An arginine on one helix of the target, the bacterial 3-isopropylmalate dehydratase small subunit, meets two helices of a 71-residue minibinder at once. All structures and effects here are computed, not measured, and come from comparing predicted interfaces.

Target sequence: MNAKGKVIKYGNNVDTDVIIPARYLNTSDPAELASHCMEDLDEKFTQRVQKGDVMVAGKNFGCGSSREHAPISIKASGISCVIAETFARIFYRNAVNIGLPIIECSEAAKDIKDNDQVEIDFDKGLIKNLTTGKTYQGQPFPEFMQEIISADGLIQYIKNSLS

Starting binder: SRELIRQAKEGIQSLKDLRRELEGDEDARGDRKMIKRVVKVLEEALNARPGQARKNAILALKVFLYMRAGR

Structure prediction before any mutation:
């Protein structure tokens, strides 16, 4: 399973409140959530994001409250993967459970620049920066988590396994 | 298979207990919602498909261990 897209880069401590403000948590519509994704950090995000784009960030991505709305809004906006130096543990779990691919890779997160073009092999955890020619090795998911992400989330994984 | 199904039901009950422990914790709202949805689907599978009981019990145990480890 692979992704290829343009990088949208942020810094450290991008918390769930800036990913999807609490004022929008009363909706479960992914399209509505996506239209407000990153609203309190980057008001231009929804205008520049394109399907397949890759979000890159620093330490503690997704810190704050446990909100499935956060990874839903990121995924529904068209982001194919989030690369960060580290993820908050709760966000990591919510992202896997929703089927949003994520990769921890400190070297890539520090070195990749906004607007770079990247390609990602999720099975190997391999990141290629097509703009610079550099390659980085992230932590591949354990096999069970890869199965969940490939099924587009935990609930769908369970349903597929039952048929 | 009787023992395996019993373990699977105990795992599901453990997830229900976990959800109850998280009541009132606004930071865990997403976790509580996911647990509720998982429990619903697994219970329906164990009750509605007795001919697949061993397979579904193994799946329930895998999901239980995954969710427990993520705490």
């Amino acid at each position: 399973m692979n992704a290829k897209g343009k990088v949208i880069k942020y810094g450290n401590n991008v918390d769930t409140d800036v990913i999807i403000p609490a004022r929008y948590l009363n909706t479960s519509d992914p399209a509505e959530l996506a239209s407000h994704c990153m609203e309190d950090l980057d008001e231009k995000f929804t205008q520049r994001v394109q399907k397949g784009d890759v979000m890159v960030a620093g330490k503690n991505f997704g810190c704050g409250s446990s909100r499935e709305h956060a990874p839903i809004s990121i995924k529904a906006s068209g982001i194919s993967c989030v690369i960060a130096e580290t993820f908050a543990r709760i966000f990591y779990r919510n992202a896997v459970n929703i089927g949003l691919p994520i990769i921890e890779c400190s070297e890539a997160a520090k070195d990749i620049k906004d607007n770079d073009q990247v390609e990602i092999d999720f099975d190997k955890g391999l990141i290629k920066n097509l703009t610079t020619g550099k390659t980085y090795q992230g932590q591949p998911f354990p096999e069970f988590m890869q199965e969940i992400i490939s099924a587009d989330g935990l609930i769908q994984y369970i349903k597929n396994s039952l048929s | 298979s009787r023992e395996l199904i019993r373990q699977a039901k105990e795992g599901i009950q453990s997830l229900k207990d976990l959800r109850r422990e998280l009541e009132g914790d606004e930071d865990a709202r997403g976790d509580r919602k996911m647990i509720k949805r998982v429990v619903k689907v697994l219970e329906e599978a164990l009750n509605a498909r007795p001919g697949q009981a061993r397979k579904n019990a193994i799946l329930a145990l895998k999901v239980f261990l995954y969710m427990r480890a993520g705490r």

That arginine, target R93, forms a salt bridge with binder D31 and a hydrogen bond with the backbone of binder G70. Nearby, binder M34, V38, L59 and Y66 cover a hydrophobic patch that includes target F144, L154, I155 and I158. Below, residues belong to the binder unless marked as the target's.

## Round 1

The mutations are R to K at position 29, K to R at 62, V to T at 63 and G to D at 70. From what the model says, they likely diminish binding greatly. No reliable pose emerges. Threonine may be too polar to replace V63 against target I158, but its effect is not isolated. The start remains the running best.

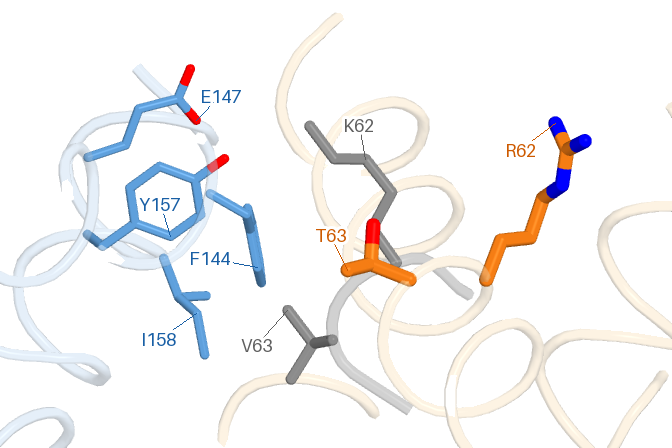
V to T at 63 and K to R at 62, overlaid on the earlier pose, with old side chains gray, new ones orange and target F144, E147, Y157 and I158 blue. Here and below, any dashes link polar atoms that lie close in one sampled model; the discussion ignores those that don't recur across predictions.

## Round 2

Quick pass on E to R at position 26, D to L at 27, V to F at 41 and G to A at 70: predicted binding seems badly hurt, and the set is dropped. The binder cannot be placed with confidence. V41 only grazes target I158, K159 and L162, though a phenyl ring might crowd them.

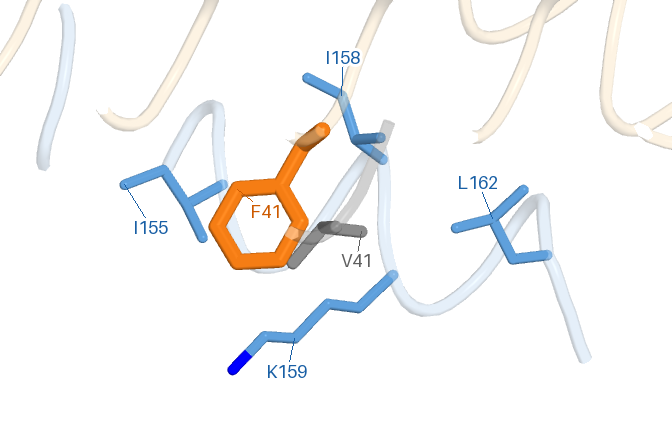
V to F at 41, beside target I155, I158, K159 and L162.

## Round 3

Following R to K at position 37, V to I at 41 and R to D at 49, this binder is predicted to bind more tightly. K37 stays against target I155 but loses the salt bridge to target E68, and loop residue 49 releases the backbone of target L162. I41, one carbon larger, now reaches target I155, perhaps outweighing those losses. All three carry forward.

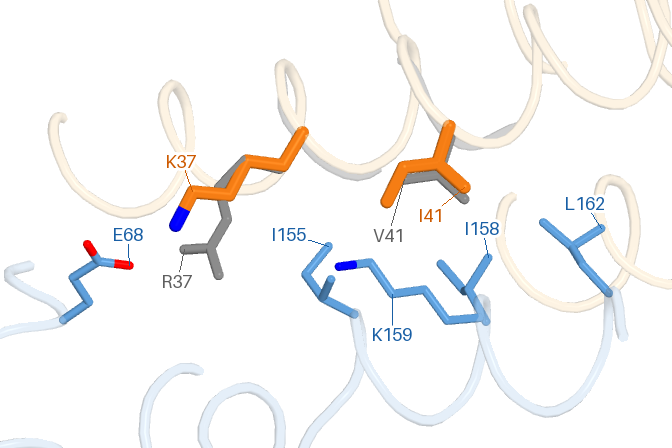
V to I at 41 and R to K at 37, with target E68, I155 and I158.

## Round 4

This round changes L to V at position 42, K to A at 55, L to P at 59 and Y to Q at 66. The model points to much weaker binding, so none is kept. Without a trustworthy pose, causes are inferred: proline may disrupt helix 3, and glutamine lacks the ring that covers target F144, M145, I148 and L154.

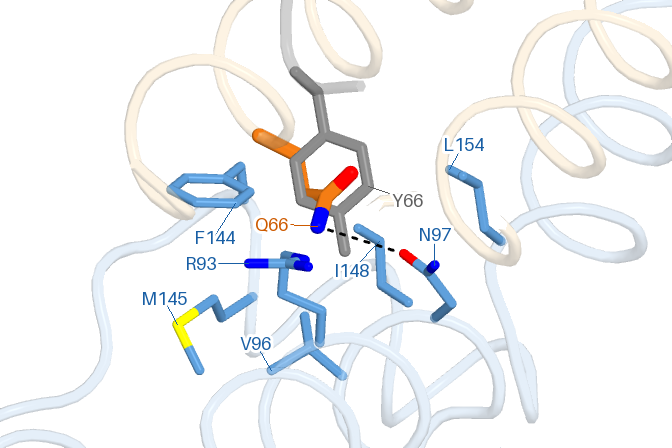
Y to Q at 66, among target N97, F144, M145, I148 and L154.

## Round 5

Quick pass on G to D at position 70 alone: it seems binding-neutral in the prediction. At the end of helix 3, aspartate gains a salt bridge with target R89, while D27 settles against target I90. The cost of shedding water may offset the new charge pair. The running best stands.

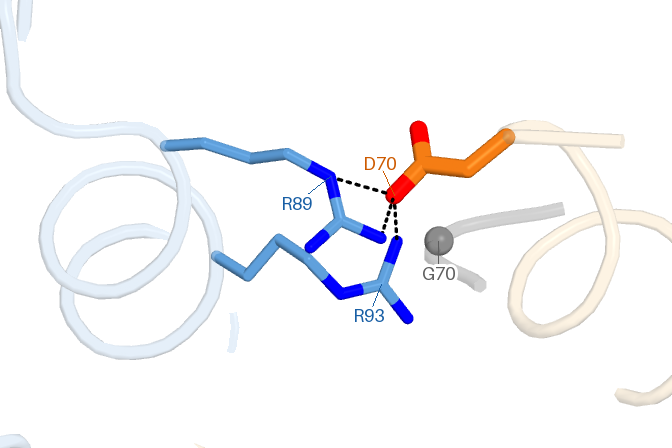
G to D at 70, with target R89 and R93.

## Round 6

Following S to K at position 14, the binder is expected to hold the target more tightly. Neither residue makes steady target contact from helix 1, so the contacts offer no direct explanation. Elsewhere, D31 gains contacts with target R93 and N97, and D27 with target I90, while some packing on target I158 and L162 disappears. K14 is kept.

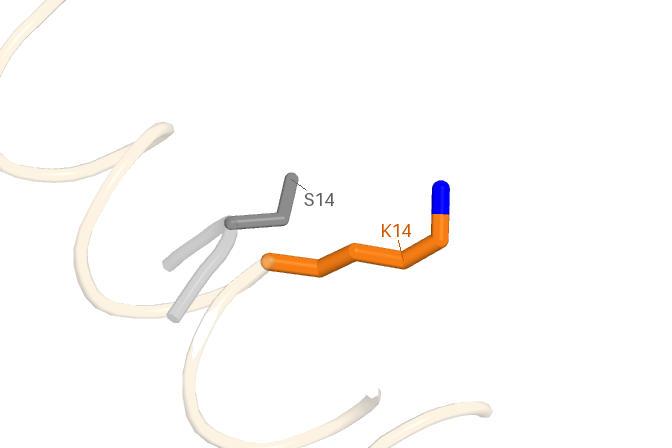
S to K at 14, with the old binder overlaid on the new pose and no target residue close enough to draw.

## Round 7

The mutations are D to K at position 17, L to Y at 18, A to Y at 28 and G to D at 70. From what the model says, they likely enhance binding. Loop residue Y28 reaches target I90, which alanine does not, and D70 rests against target R89 and R93. R29 gains a hydrogen bond to the backbone of target S66, while K17 and Y18 stay off the interface. A better-seated loop is plausible, but no single mutation can take credit. All four join the running best.

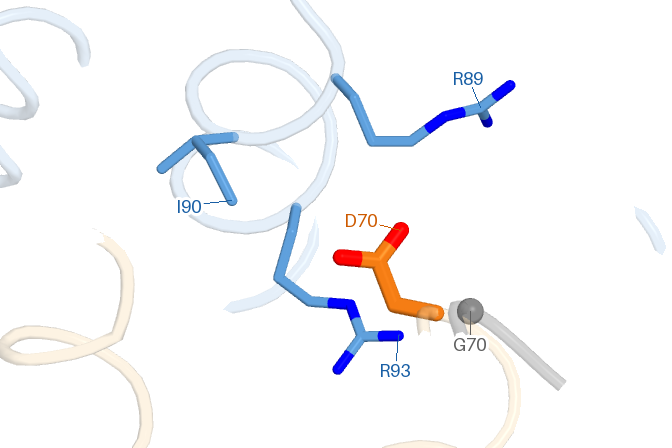
G to D at 70, with target R89, I90 and R93.

## Round 8

Quick pass on A to E at position 45, L to V at 59, M to F at 67 and D to V at 70: this seems to hurt modelled binding. F67 makes broad contact around target Y92 and V96, but the binder shifts. The shorter V59 loses target I158, S161 and L162, and Y28 leaves target I90. The new packing apparently fails to repay these losses, and the set is dropped.

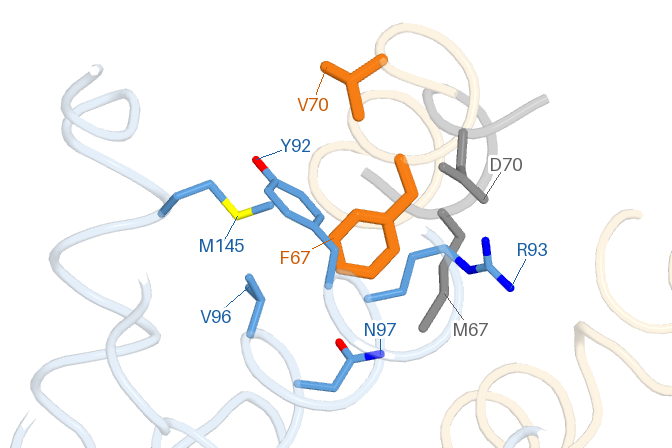
M to F at 67 and D to V at 70, with the old binder overlaid on the new pose, near target Y92, R93 and V96.

## Round 9

Following G to A at position 30, D to H at 31 and K to Q at 55, the binder is predicted to bind less tightly. A30 adds contacts with target S66, R67 and E68, and Q55 has no steady partner. H31 still touches target R93 but loses the salt bridge and the hydrogen bond to target N97, suggesting that the carboxylate matters. Nothing carries forward.

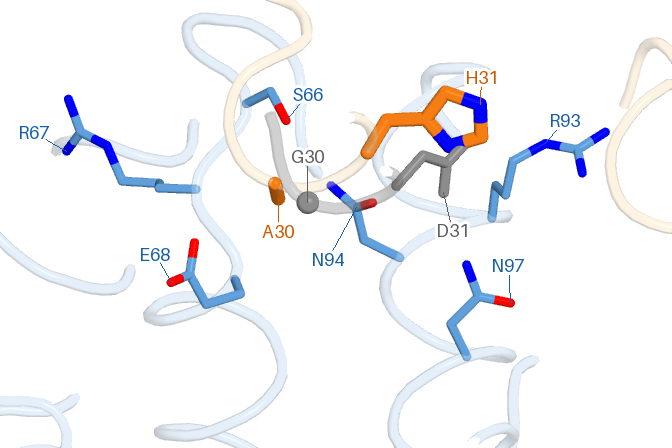
D to H at 31 and G to A at 30, with target S66, E68, R93 and N97.

## Round 10

From what the model says, K to Y at position 37 likely diminishes binding sharply. Tyrosine keeps target I155 and adds target I158, yet earlier in helix 2, R29, D31 and M34 lose contacts with target S66, R93 and N97, respectively. The bulky, neutral ring may unsettle a helix that a flexible, positive side chain suits. K37 stays.

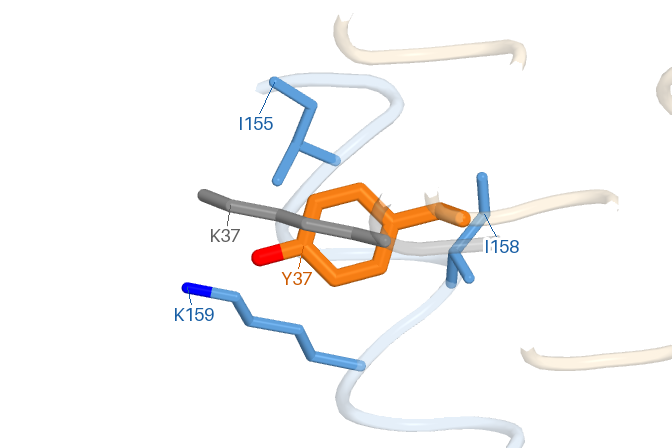
K to Y at 37, with the old binder overlaid on the new pose, beside target I155, I158 and K159.

## Round 11

Quick pass on Y to A at position 28, R to K at 29, G to P at 30 and K to R at 37: computed binding seems about unchanged. Positions 28 and 29 let go of target I90, S66 and E68, while R37 keeps target I155. Proline, often tolerated at a helix start, meets target S66 and N94 and may compensate. The running best holds.

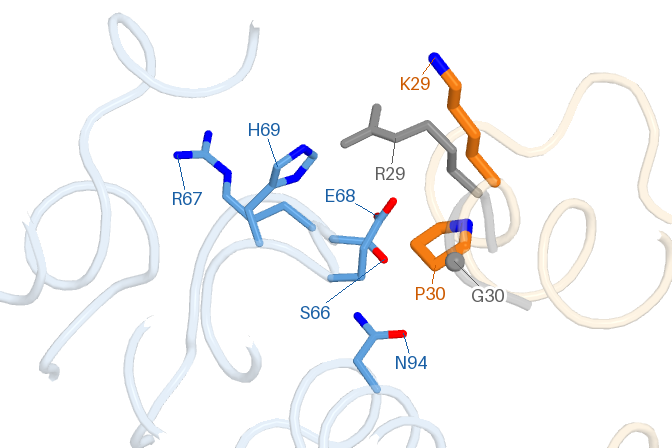
G to P at 30 and R to K at 29, with target S66, E68 and N94.

## Round 12

Following R to N at position 29, Y to M at 66 and M to L at 67, the binder is expected to bind less tightly. N29 loses target S66 and E68, and L67 lies against target R93. M66 keeps target F144 and I148 but loses tyrosine's other contacts, including the hydrogen bond to target N97. That smaller footprint probably contributes. None is kept.

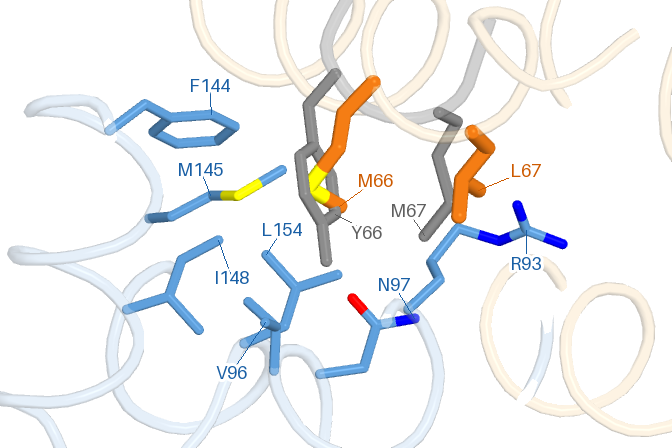
Y to M at 66 and M to L at 67, with target R93, N97, F144 and I148.

## Round 13

This round changes E to M at position 26, Q to L at 52 and D to V at 70. By the model's account, it likely has no real effect on binding. Both loop positions remain peripheral. V70 touches target R89, R93 and M145, while Y28 loses target I90, so an acid at 70 looks optional. The running best is unchanged.

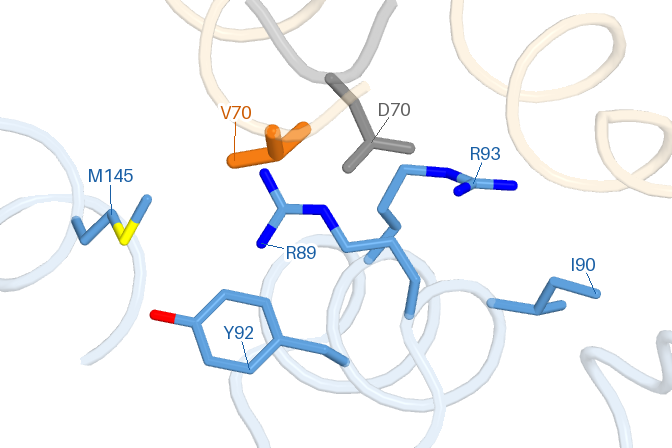
D to V at 70, with target R89, R93 and M145.

## Round 14

Quick pass on D to E at position 31, K to Q at 33, K to V at 37 and K to I at 62: predicted binding seems to suffer heavily. No dependable pose results. Removing the lysines that pair with target E68 and E147 is a plausible cause, though the other two mutations may contribute. All are dropped.

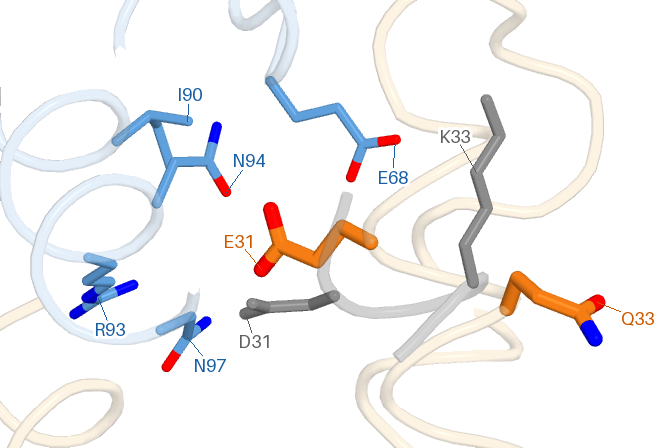
D to E at 31 and K to Q at 33, with target E68, R93 and N97.

## Round 15

Following I to V at position 41, L to K at 59, Y to F at 66 and D to Y at 70, modelled binding is weaker. F66 retains much of the hydrophobic packing but, lacking a hydroxyl, no longer bonds to target N97, which D31 also releases. V41 trades target I155 for I158. K59 hydrogen-bonds to target Y157 and S161, and Y70 reaches target Y92, apparently without compensating. The set is discarded.

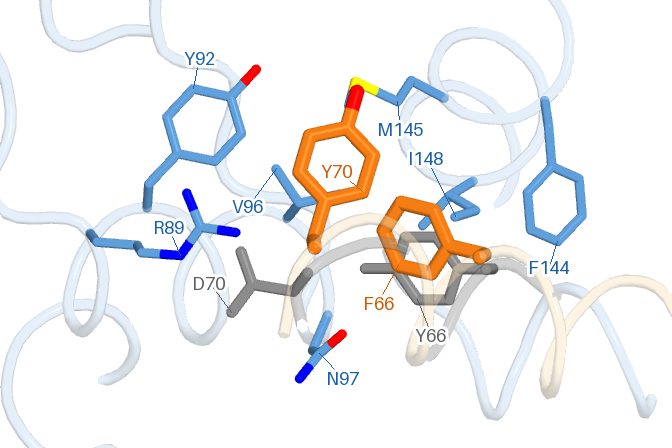
Y to F at 66 and D to Y at 70, with target Y92, N97, F144 and M145.

## Round 16

The mutations are D to F at position 27, R to G at 29, V to A at 38 and A to L at 69. From what the model says, they likely diminish binding greatly. The binder moves, with F27 against target G64 and S65 and L69 out of contact. G29 cannot pair with target E68, and A38 loses valine's packing on target L154 and I158, which together may loosen helix 2. None is kept.

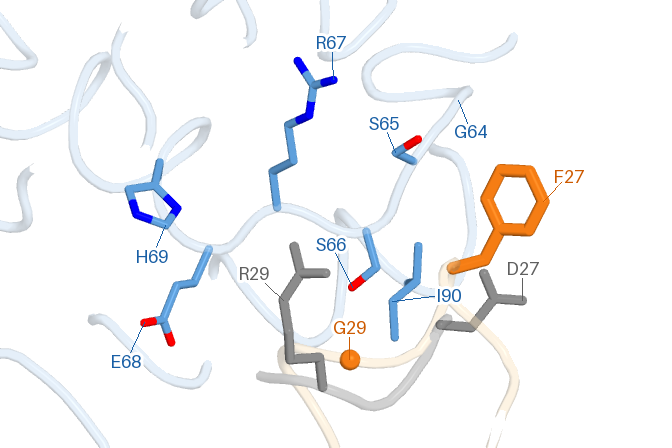
D to F at 27 and R to G at 29, with target G64, S65, S66, E68 and I90.

## What the predictions favor

The overall best is the round 7 design, which also carries the mutations of rounds 3 and 6 and is predicted to bind far better than the start, with a confidently modelled interface.

Final binder: SRELIRQAKEGIQKLKKYRRELEGDEDYRGDRKMIKKVVKILEEALNADPGQARKNAILALKVFLYMRADR

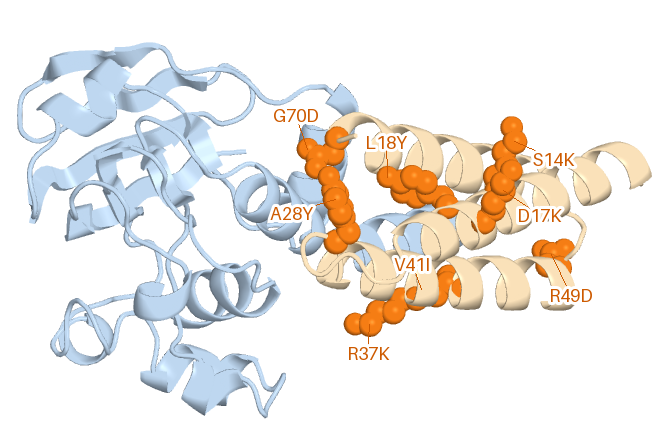
The final complex, with the target pale blue, the binder pale orange and side chains that differ from the start as orange spheres.

The predictions favor a hydrophobic center with matched charges around it. Nonpolar M34, V38, I41, A45, L59 and V63 cover the target helix from L154 to L162. Tyrosine suits position 66, offering a ring for target F144, M145 and I148 and a hydrogen bond for target N97. At the rim, the favored design sets aspartate at 31 against target R93, positive side chains at 29 and 33 against target E68, and lysine at 62 against target E147. Most of these preferences are inferred from contacts and grouped mutations.

Single mutations support lysine over serine at 14, away from the interface, and lysine over tyrosine at 37, where arginine also appears tolerated. Position 70 accepts glycine, aspartate or valine, and positions 28 to 30 can trade contacts. The predictions argue against an aromatic ring at 37 and, less directly, against proline within helix 3, smaller side chains at 38 or 59, and giving up Y66, D31 or the paired lysines at 33 and 62.